Refining an antibody against the BTB domain of KBTBD12

The target is the BTB domain of human Kelch repeat and BTB domain-containing protein 12 (KBTBD12). The site is a largely helical surface, rich in aromatic and aliphatic side chains, with adjoining strands and loops.

Target sequence: IDVVLTAEGEKFPCHRLVLAAFSPYFKAMFTCGLLECNQREVILYDITAESVSVLLNYMYNAALEINN

Starting antibody Fv, with heavy (VH) and light (VL) variable domains: VH: QVQLVQSGAEVKKPGASVKVSCKAFGYTFTNYLIHWVRQAPGQGLEWVGWIDPNNGITNYAQKFQGRVTMTRDTSISTAYMELSRLRSDDTAVYYCARAEVLFLSFDIWGQGTMVTVSS VL: DIQMTQSPSSVSASVGDRVTIACRASESVGIFLNWYQQRPGKAPQLLIYAASLLASGVPSRFSGSGSGTDFTLTINSLQPEDFATYYCQQSLDLPLTFGGGTKLEIK

Modelled complex:
């Protein structure tokens, strides 16, 4: 656990490597040199906690299959 | 209501530059990415790049790298795309579109700006 | 780059028909697949995101299915206003890429 996504006040601890593997947005964020790009918490405005949950469920299941 | 309004049509000669504006209404401009997508007459859609208005970070499709610059002015909720060294095959309608950050789906599109490059 | 291939390139159908449009990715895009409708002379409009989720305000006769490389957009009871070109778009990897489009012709 090296990053926390926050949506609608709900916190989702996760891994930068997993997010970057499945999201060009997070990949770009985690490779930039700006201060906000190095935060351990990323606040997601106008995004529902349900949407984050759907995304993370997919990403982590897909990560397990690749490691097989 | 939520909308993106683009600047008007442009006619340019080869070698010139064009700068298209895209003004956001009805939502928090910095919460969504702004993408630029073009469509040549009678053709499909081609992604040009995106800008994150919150921090100014951009990503461009490789074919436009070195010729395109995307910027924004958060004080007037406006994004810009500038394309330089124009060629006749740059003739297209240029759309701005907002995208939420998780699925990069384009839920609101501007009306499009026709850019015509002719000698 | 991930290439997106749509089929058919055009289809002609009657009001009330069930129409399916296919989209194939050159490599897996998981669920990161969006669908758009573009009426002549207009900007595209989002129909489906995340392969199967209906965008706000989109009629329930539209549905999306698939994951990985093969995706389908279905219109269950074709209406006259559905005359348009339909595009798929992958959002897993840059550059973002679109299918070549499927033109739906109705009477």
């Amino acid at each position: 656990i090296d990053v926390v996504l926050t949506a609608e006040g709900e916190k989702f601890p996760c891994h930068r490597l997993v997010l970057a593997a499945f999201s060009p947005y997070f990949k770009a964020m985690f490779t930039c040199g700006l201060l906000e790009c190095n935060q351990r918490e990323v606040i997601l405005y106008d995004i529902t906690a349900e949407s984050v949950s759907v995304l993370l469920n997919y990403m982590y299941n897909a990560a397990l299959e690749i490691n097989n | 209501q939520v909308q993106l309004v683009q600047s008007g049509a442009e006619v340019k000669k080869p070698g010139a530059s064009v700068k298209v504006s895209c003004k956001a209404f009805g939502y928090t401009f910095t919460n969504y990415l702004i993408h630029w997508v073009r469509q040549a007459p009678g053709q499909g859609l081609e992604w040009v790049g995106w800008i994150d208005p919150n921090n100014g970070i951009t990503n461009y499709a490789q074919k436009f790298q070195g010729r395109v610059t995307m910027t924004r002015d958060t004080s007037i909720s406006t994004a810009y795309m500038e394309l330089s060294r124009l060629r006749s095959d740059d003739t297209a309608v240029y759309y701005c579109a907002r995208a939420e950050v998780l699925f990069l789906s384009f839920d609101i599109w501007g009306q499009g700006t026709m850019v015509t490059v002719s000698s | 780059d991930i290439q997106m291939t749509q089929s058919p390139s055009s289809v002609s159908a009657s009001v009330g028909d069930r129409v399916t449009i296919a989209c194939r990715a050159s490599e897996s895009v998981g669920i990161f697949l969006n669908w758009y409708q573009q009426r002549p002379g207009k900007a595209p409009q989002l129909l489906i995101y995340a392969a199967s989720l209906l965008a706000s305000g989109v009629p329930s006769r539209f549905s999306g299915s698939g994951s990985g490389t093969d995706f389908t957009l279905t219109i269950n009871s074709l209406q006259p206003e559905d005359f348009a070109t339909y595009y798929c778009q992958q959002s897993l990897d840059l550059p973002l890429t679109f299918g070549g489009g499927t033109k739906l012709e109705i009477k």

All structures and binding effects here are inferred by computation, not observed in experiments. Numbering is sequential along each chain and follows no antibody scheme. Antibody residues are labelled VH or VL, and unlabelled residues belong to the target. Each round changes the baseline, which is the best design so far.

Round 1 tries VL F32Y, and the variant is predicted to perform on par with the baseline. Both rings rest against L55 and Y58. The added hydroxyl forms a hydrogen bond to the F22 backbone, which may only repay the cost of removing that group from water.

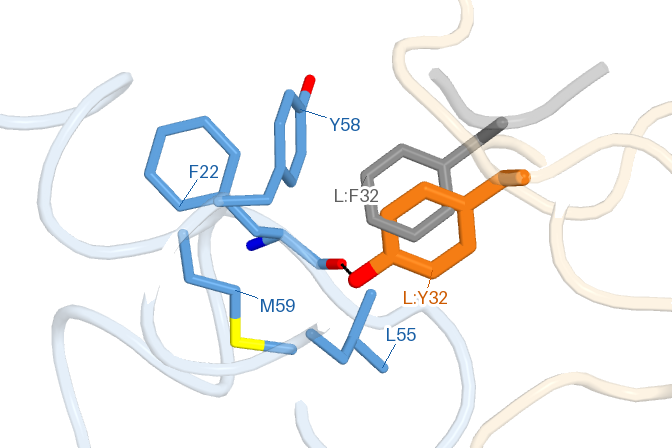
VL F32Y beside F22, L55, Y58 and M59, with the old side chain gray, the new one orange and target residues blue. Throughout, dashed lines are the polar contacts of just the one model drawn; a bond that most other predictions lack is treated as absent in the text.

In round 2, VH I57L leaves modelled binding about where it was. Isoleucine contacts C32 and L34, whereas leucine, branched one carbon farther out, contacts A28. One small hydrophobic patch seems to substitute for another.

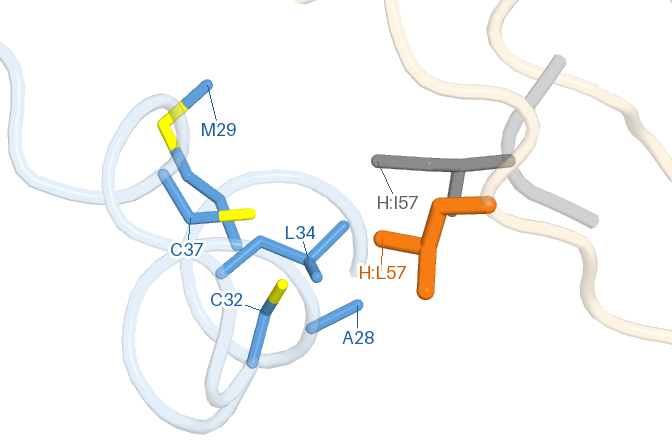
VH I57L with target residues A28, M29, C32 and L34.

Following VH Y32H, VH D52W and VL I31V in round 3, the antibody is expected to bind about as strongly as before. The histidine adds contact with Y45 and a hydrogen bond to D46. The tryptophan only grazes Y25, as aspartate did, and the valine keeps the contact with Y58.

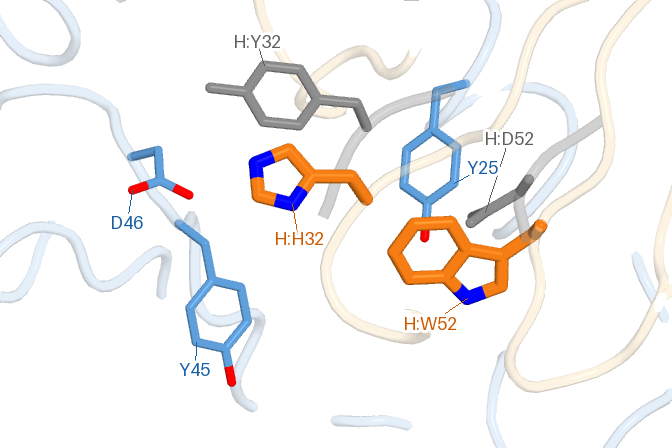
VH Y32H and VH D52W near Y25, Y45 and D46.

Round 4 combines VH L102V, VL F32W and VL L92M, which impair predicted binding. VH L102 reaches into a hydrophobic cluster of F26, I47, V52 and L55; the shorter valine picks up L44 but loses F26, S51 and V52. The tryptophan adds F22 and M59, and the methionine stays on F22. Poorer filling of the cluster is a plausible cause, though no change is tested alone.

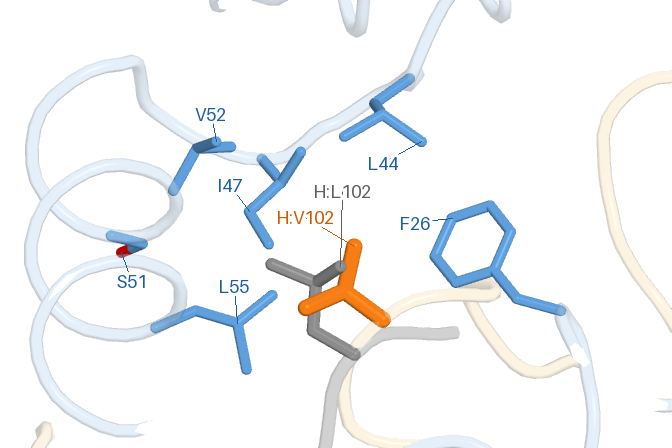
VH L102V among F26, L44, I47, S51, V52 and L55.

Introducing VH Y32H and VL L92W in round 5 probably decreases computed affinity. The histidine engages Y45 and D46 as in round 3. The tryptophan, like leucine, meets F22, while VL F32 loses Y58, so the bulky ring may disturb its neighbours.

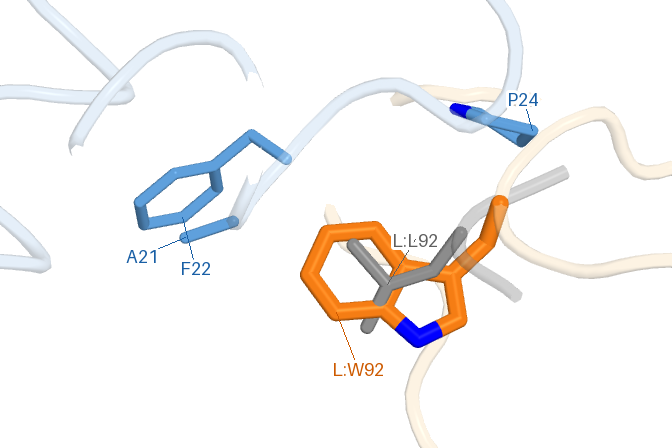
VL L92W beside A21, F22 and P24.

Round 6, with VH N55V, VH V101M and VL L92I, is predicted to perform on par with the baseline. The new side chains keep their predecessors' partners: E36, Y25 and F22, respectively. These positions appear to allow some variety in shape.

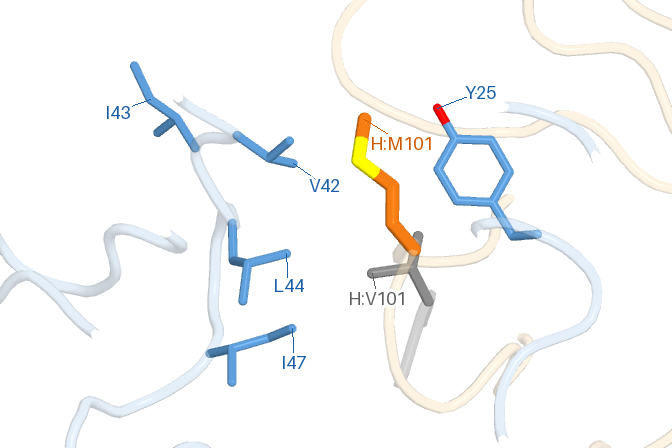
VH V101M with Y25, V42, L44 and I47.

In round 7, VH V101P shifts modelled binding unfavorably. Proline still touches Y25, but neighbouring VH L102 loses I47 and S51. Those losses also occur harmlessly in round 6, so contacts alone do not explain the result. Proline restricts the backbone and removes an amide hydrogen, which may not suit this loop, CDR-H3.

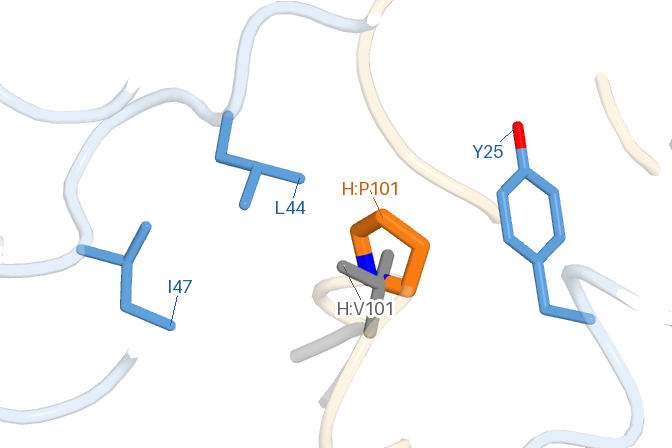
VH V101P near Y25, L44 and I47.

Following VH V101P and VL I31L in round 8, the antibody is expected to bind more weakly. The leucine preserves contact with Y58, and the proline with Y25. Since proline alone is unfavorable, it is the likely cause here too.

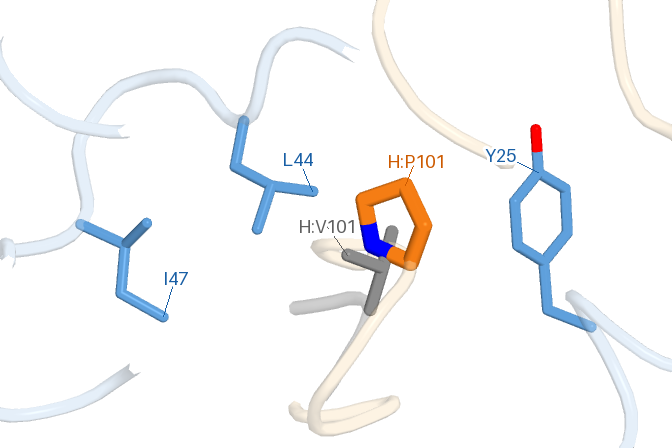
VH V101P with target residues Y25, L44 and I47.

Round 9 brings in VH Y32H, VH I57M and VL L92F, which slightly improve predicted binding. All three enter the baseline. The histidine again contacts Y45 and hydrogen bonds to D46, the flexible methionine trades C32 and L34 for Y25 and A28, and the phenylalanine sets an aromatic ring against F22. VH R98 also forms a salt bridge with D46, but that appears in earlier variants that bring no gain.

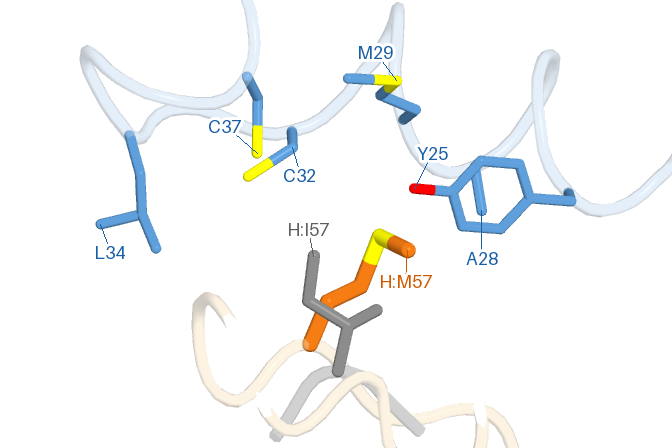
VH I57M among Y25, A28, M29, C32 and L34.

Introducing VH M57D, VH V101P and VL G30F in round 10 decreases computed affinity. Aspartate gives up methionine's contacts with Y25 and A28 and puts a negative charge near acidic E36. The proline, still on Y25, is already suspect. Either could outweigh the phenylalanine, which reaches F22, Y58, A62 and I66 where glycine only skimmed Y58.

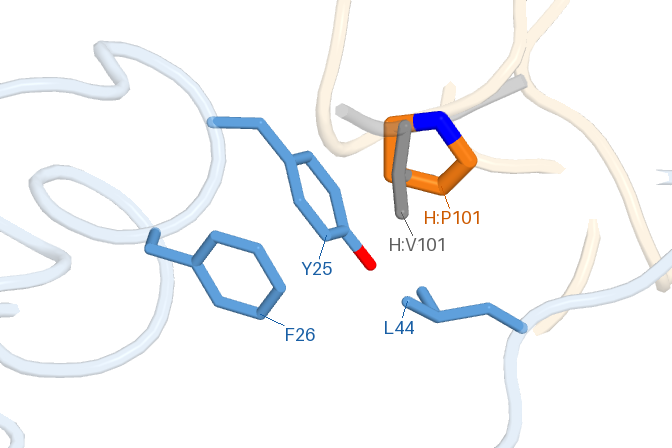
VH V101P beside Y25, F26 and L44.

Round 11, with VH E100F, VH F103M and VL S91W, is predicted to perform much like the baseline. The new phenylalanine contacts D46 instead of I47, the methionine keeps L55 while exchanging S51 for I47, and the tryptophan reaches L55. The VH R98 salt bridge disappears, so gains and losses may cancel.

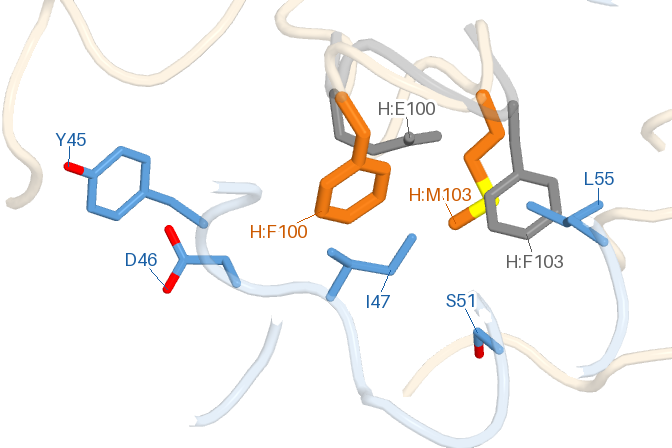
VH F103M and VH E100F with D46, I47, S51 and L55.

In round 12, VH N31H leaves modelled binding essentially where it was. Histidine lies against Y45 just as asparagine does, and its ring finds no new partner.

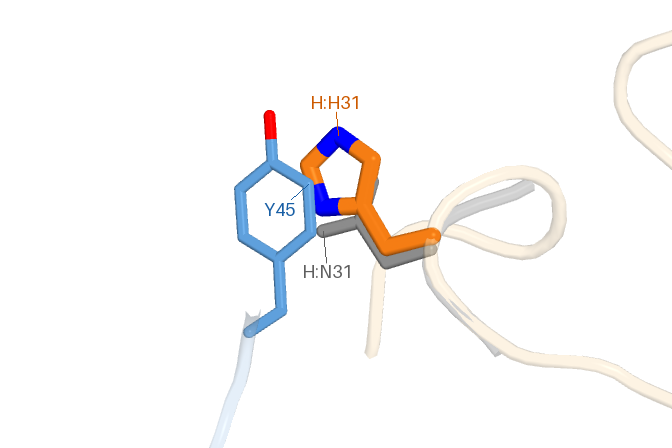
VH N31H next to Y45.

Following the reversion VH H32Y in round 13, the antibody is expected to bind slightly more weakly. Tyrosine keeps the Y45 contact and the hydrogen bond to D46, but no longer nestles against that aspartate. This single change isolates a small benefit from histidine, perhaps because its smaller ring fits the target's loop more closely.

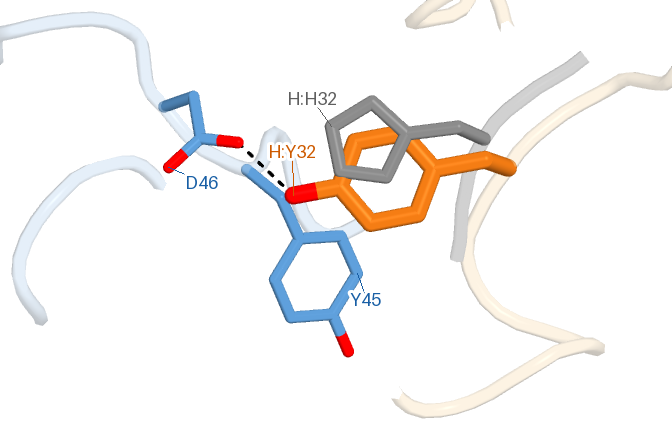
VH H32Y beside Y45 and D46.

Round 14 makes the change VH S105L, which improves predicted binding and joins the baseline. Serine has no lasting contact with the target, and leucine only brushes I47. Around it, however, VH F103 gains I47 and V52, and VL Y49 gains I47, while VH L102 loses it. The benefit may be indirect, with leucine helping to seat CDR-H3 against the hydrophobic cluster.

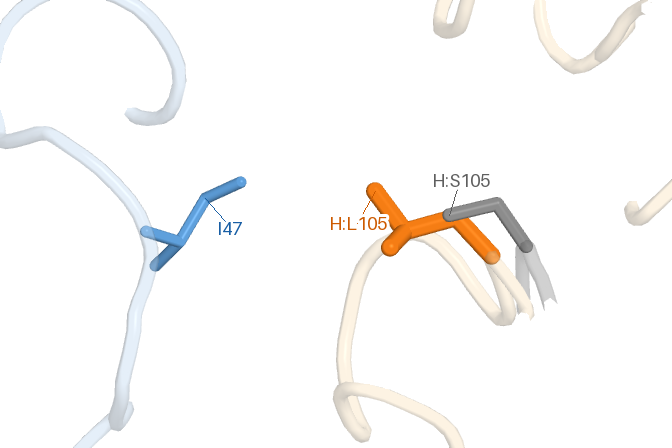
VH S105L near I47.

Introducing VH N31H and VH E100D in round 15 leaves computed affinity about unchanged. The histidine adds a hydrogen bond to Y45, and the shorter acid retains I47. Elsewhere VH F103 loses V52 and VL Y49 loses I47 and S51, possibly offsetting the gains.

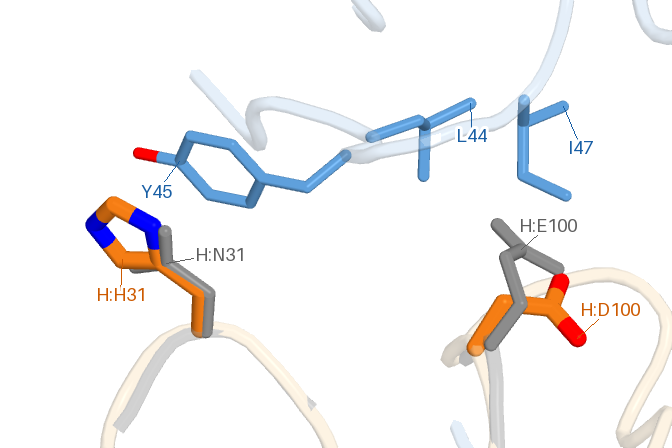
VH E100D and VH N31H with L44, Y45 and I47.

Round 16 pairs VH A99S with VH E100D, and the variant is predicted to perform slightly better than the baseline, so both are kept. Neither alanine nor serine holds a contact with the target, and aspartate keeps I47. VH L102 regains I47 as VL Y49 loses it. A subtle adjustment of the loop is possible, but the contacts do not settle the cause.

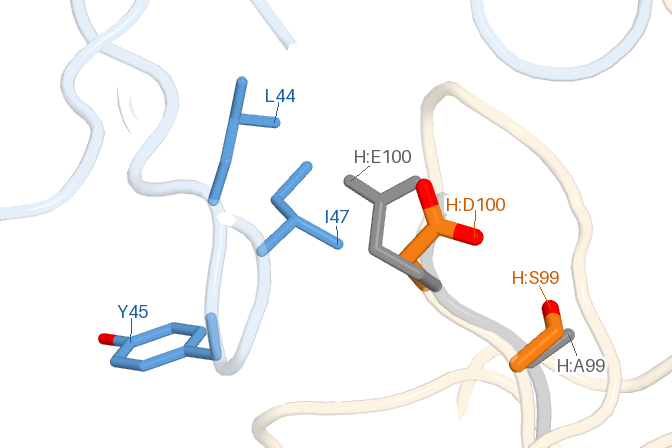
VH E100D and VH A99S near L44, Y45 and I47.

In round 17, VL F92Y leaves modelled binding about where it was. Either ring lies against F22, and the hydroxyl makes no new contact with the target.

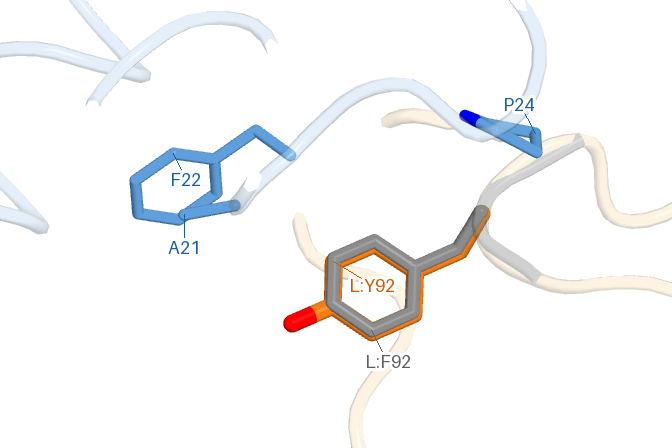
VL F92Y beside A21, F22 and P24.

Following VH N55K and VH M57F in round 18, the antibody is expected to bind about as strongly as before. Asparagine sits at the fringe of E36 and C37; lysine hydrogen bonds to Q39 and forms no salt bridge with E36. The phenylalanine keeps Y25 and A28 but loses the M29 contact that methionine makes in this baseline.

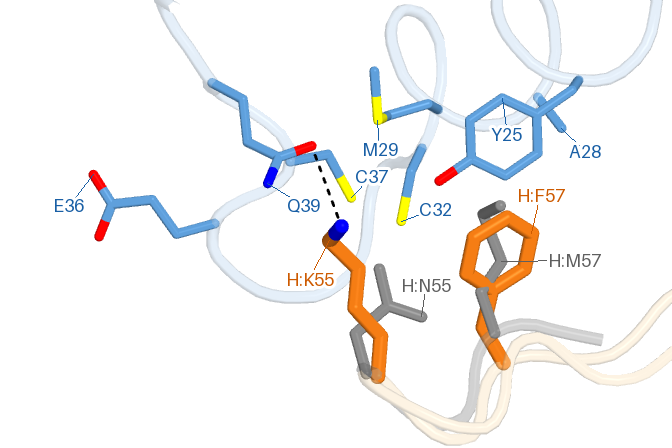
VH M57F and VH N55K with Y25, A28, M29, E36 and Q39.

Round 19 tries VH M57F with VL G30L, which together have little effect on predicted binding. The phenylalanine retains only A28. The leucine reaches F22 and A62, beyond glycine's range, but VL F32 loses Y58 and VH W50 loses P24. New contacts again seem to come at the expense of existing ones.

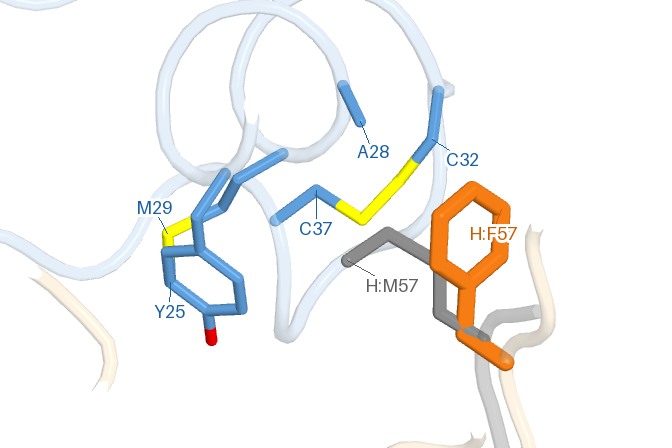
VH M57F among Y25, A28, M29, C32 and C37.

The best design overall comes from round 16. It carries VH Y32H, VH I57M, VH A99S, VH E100D, VH S105L and VL L92F. It is predicted to bind far better than the starting antibody, and its interface is modelled with confidence.

Final design: VH: QVQLVQSGAEVKKPGASVKVSCKAFGYTFTNHLIHWVRQAPGQGLEWVGWIDPNNGMTNYAQKFQGRVTMTRDTSISTAYMELSRLRSDDTAVYYCARSDVLFLLFDIWGQGTMVTVSS VL: DIQMTQSPSSVSASVGDRVTIACRASESVGIFLNWYQQRPGKAPQLLIYAASLLASGVPSRFSGSGSGTDFTLTINSLQPEDFATYYCQQSFDLPLTFGGGTKLEIK

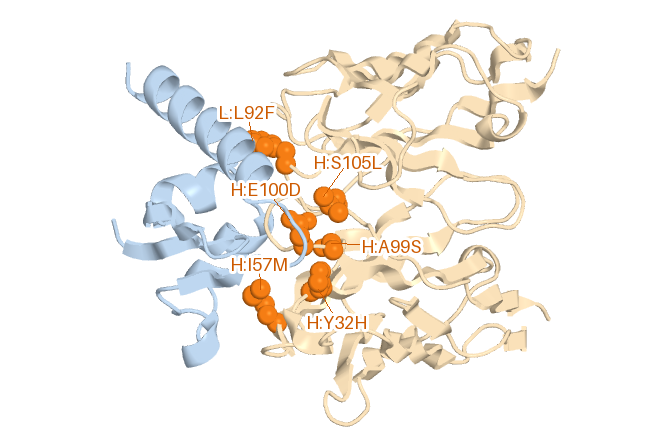
The final complex, with the target pale blue, the antibody pale orange and side chains that differ from the start as orange spheres.

Against this target, the predictions favor a hydrophobic centre with a polar edge. VH L102 and VH F103 supply large nonpolar side chains for the cluster of F26, L44, I47, V52 and L55, apparently supported by VH L105. VH L33, VH W50, VH M57 and VH V101 surround Y25, which also hydrogen bonds to VH D52. Aromatic VL F32 covers F22, L55, Y58 and M59, and either phenylalanine or tyrosine suits VL position 92 against F22. At the edge, acidic D46 is matched by a hydrogen bond from VH H32 and the positive charge of VH R98.

The predictions argue against proline at VH position 101. Less certainly, because these changes come only in combinations, they also disfavor shortening VH L102, placing an acid at VH position 57 near E36, and using tryptophan at VL position 92. They favor keeping the central cluster well filled over simply collecting more contacts at the rim.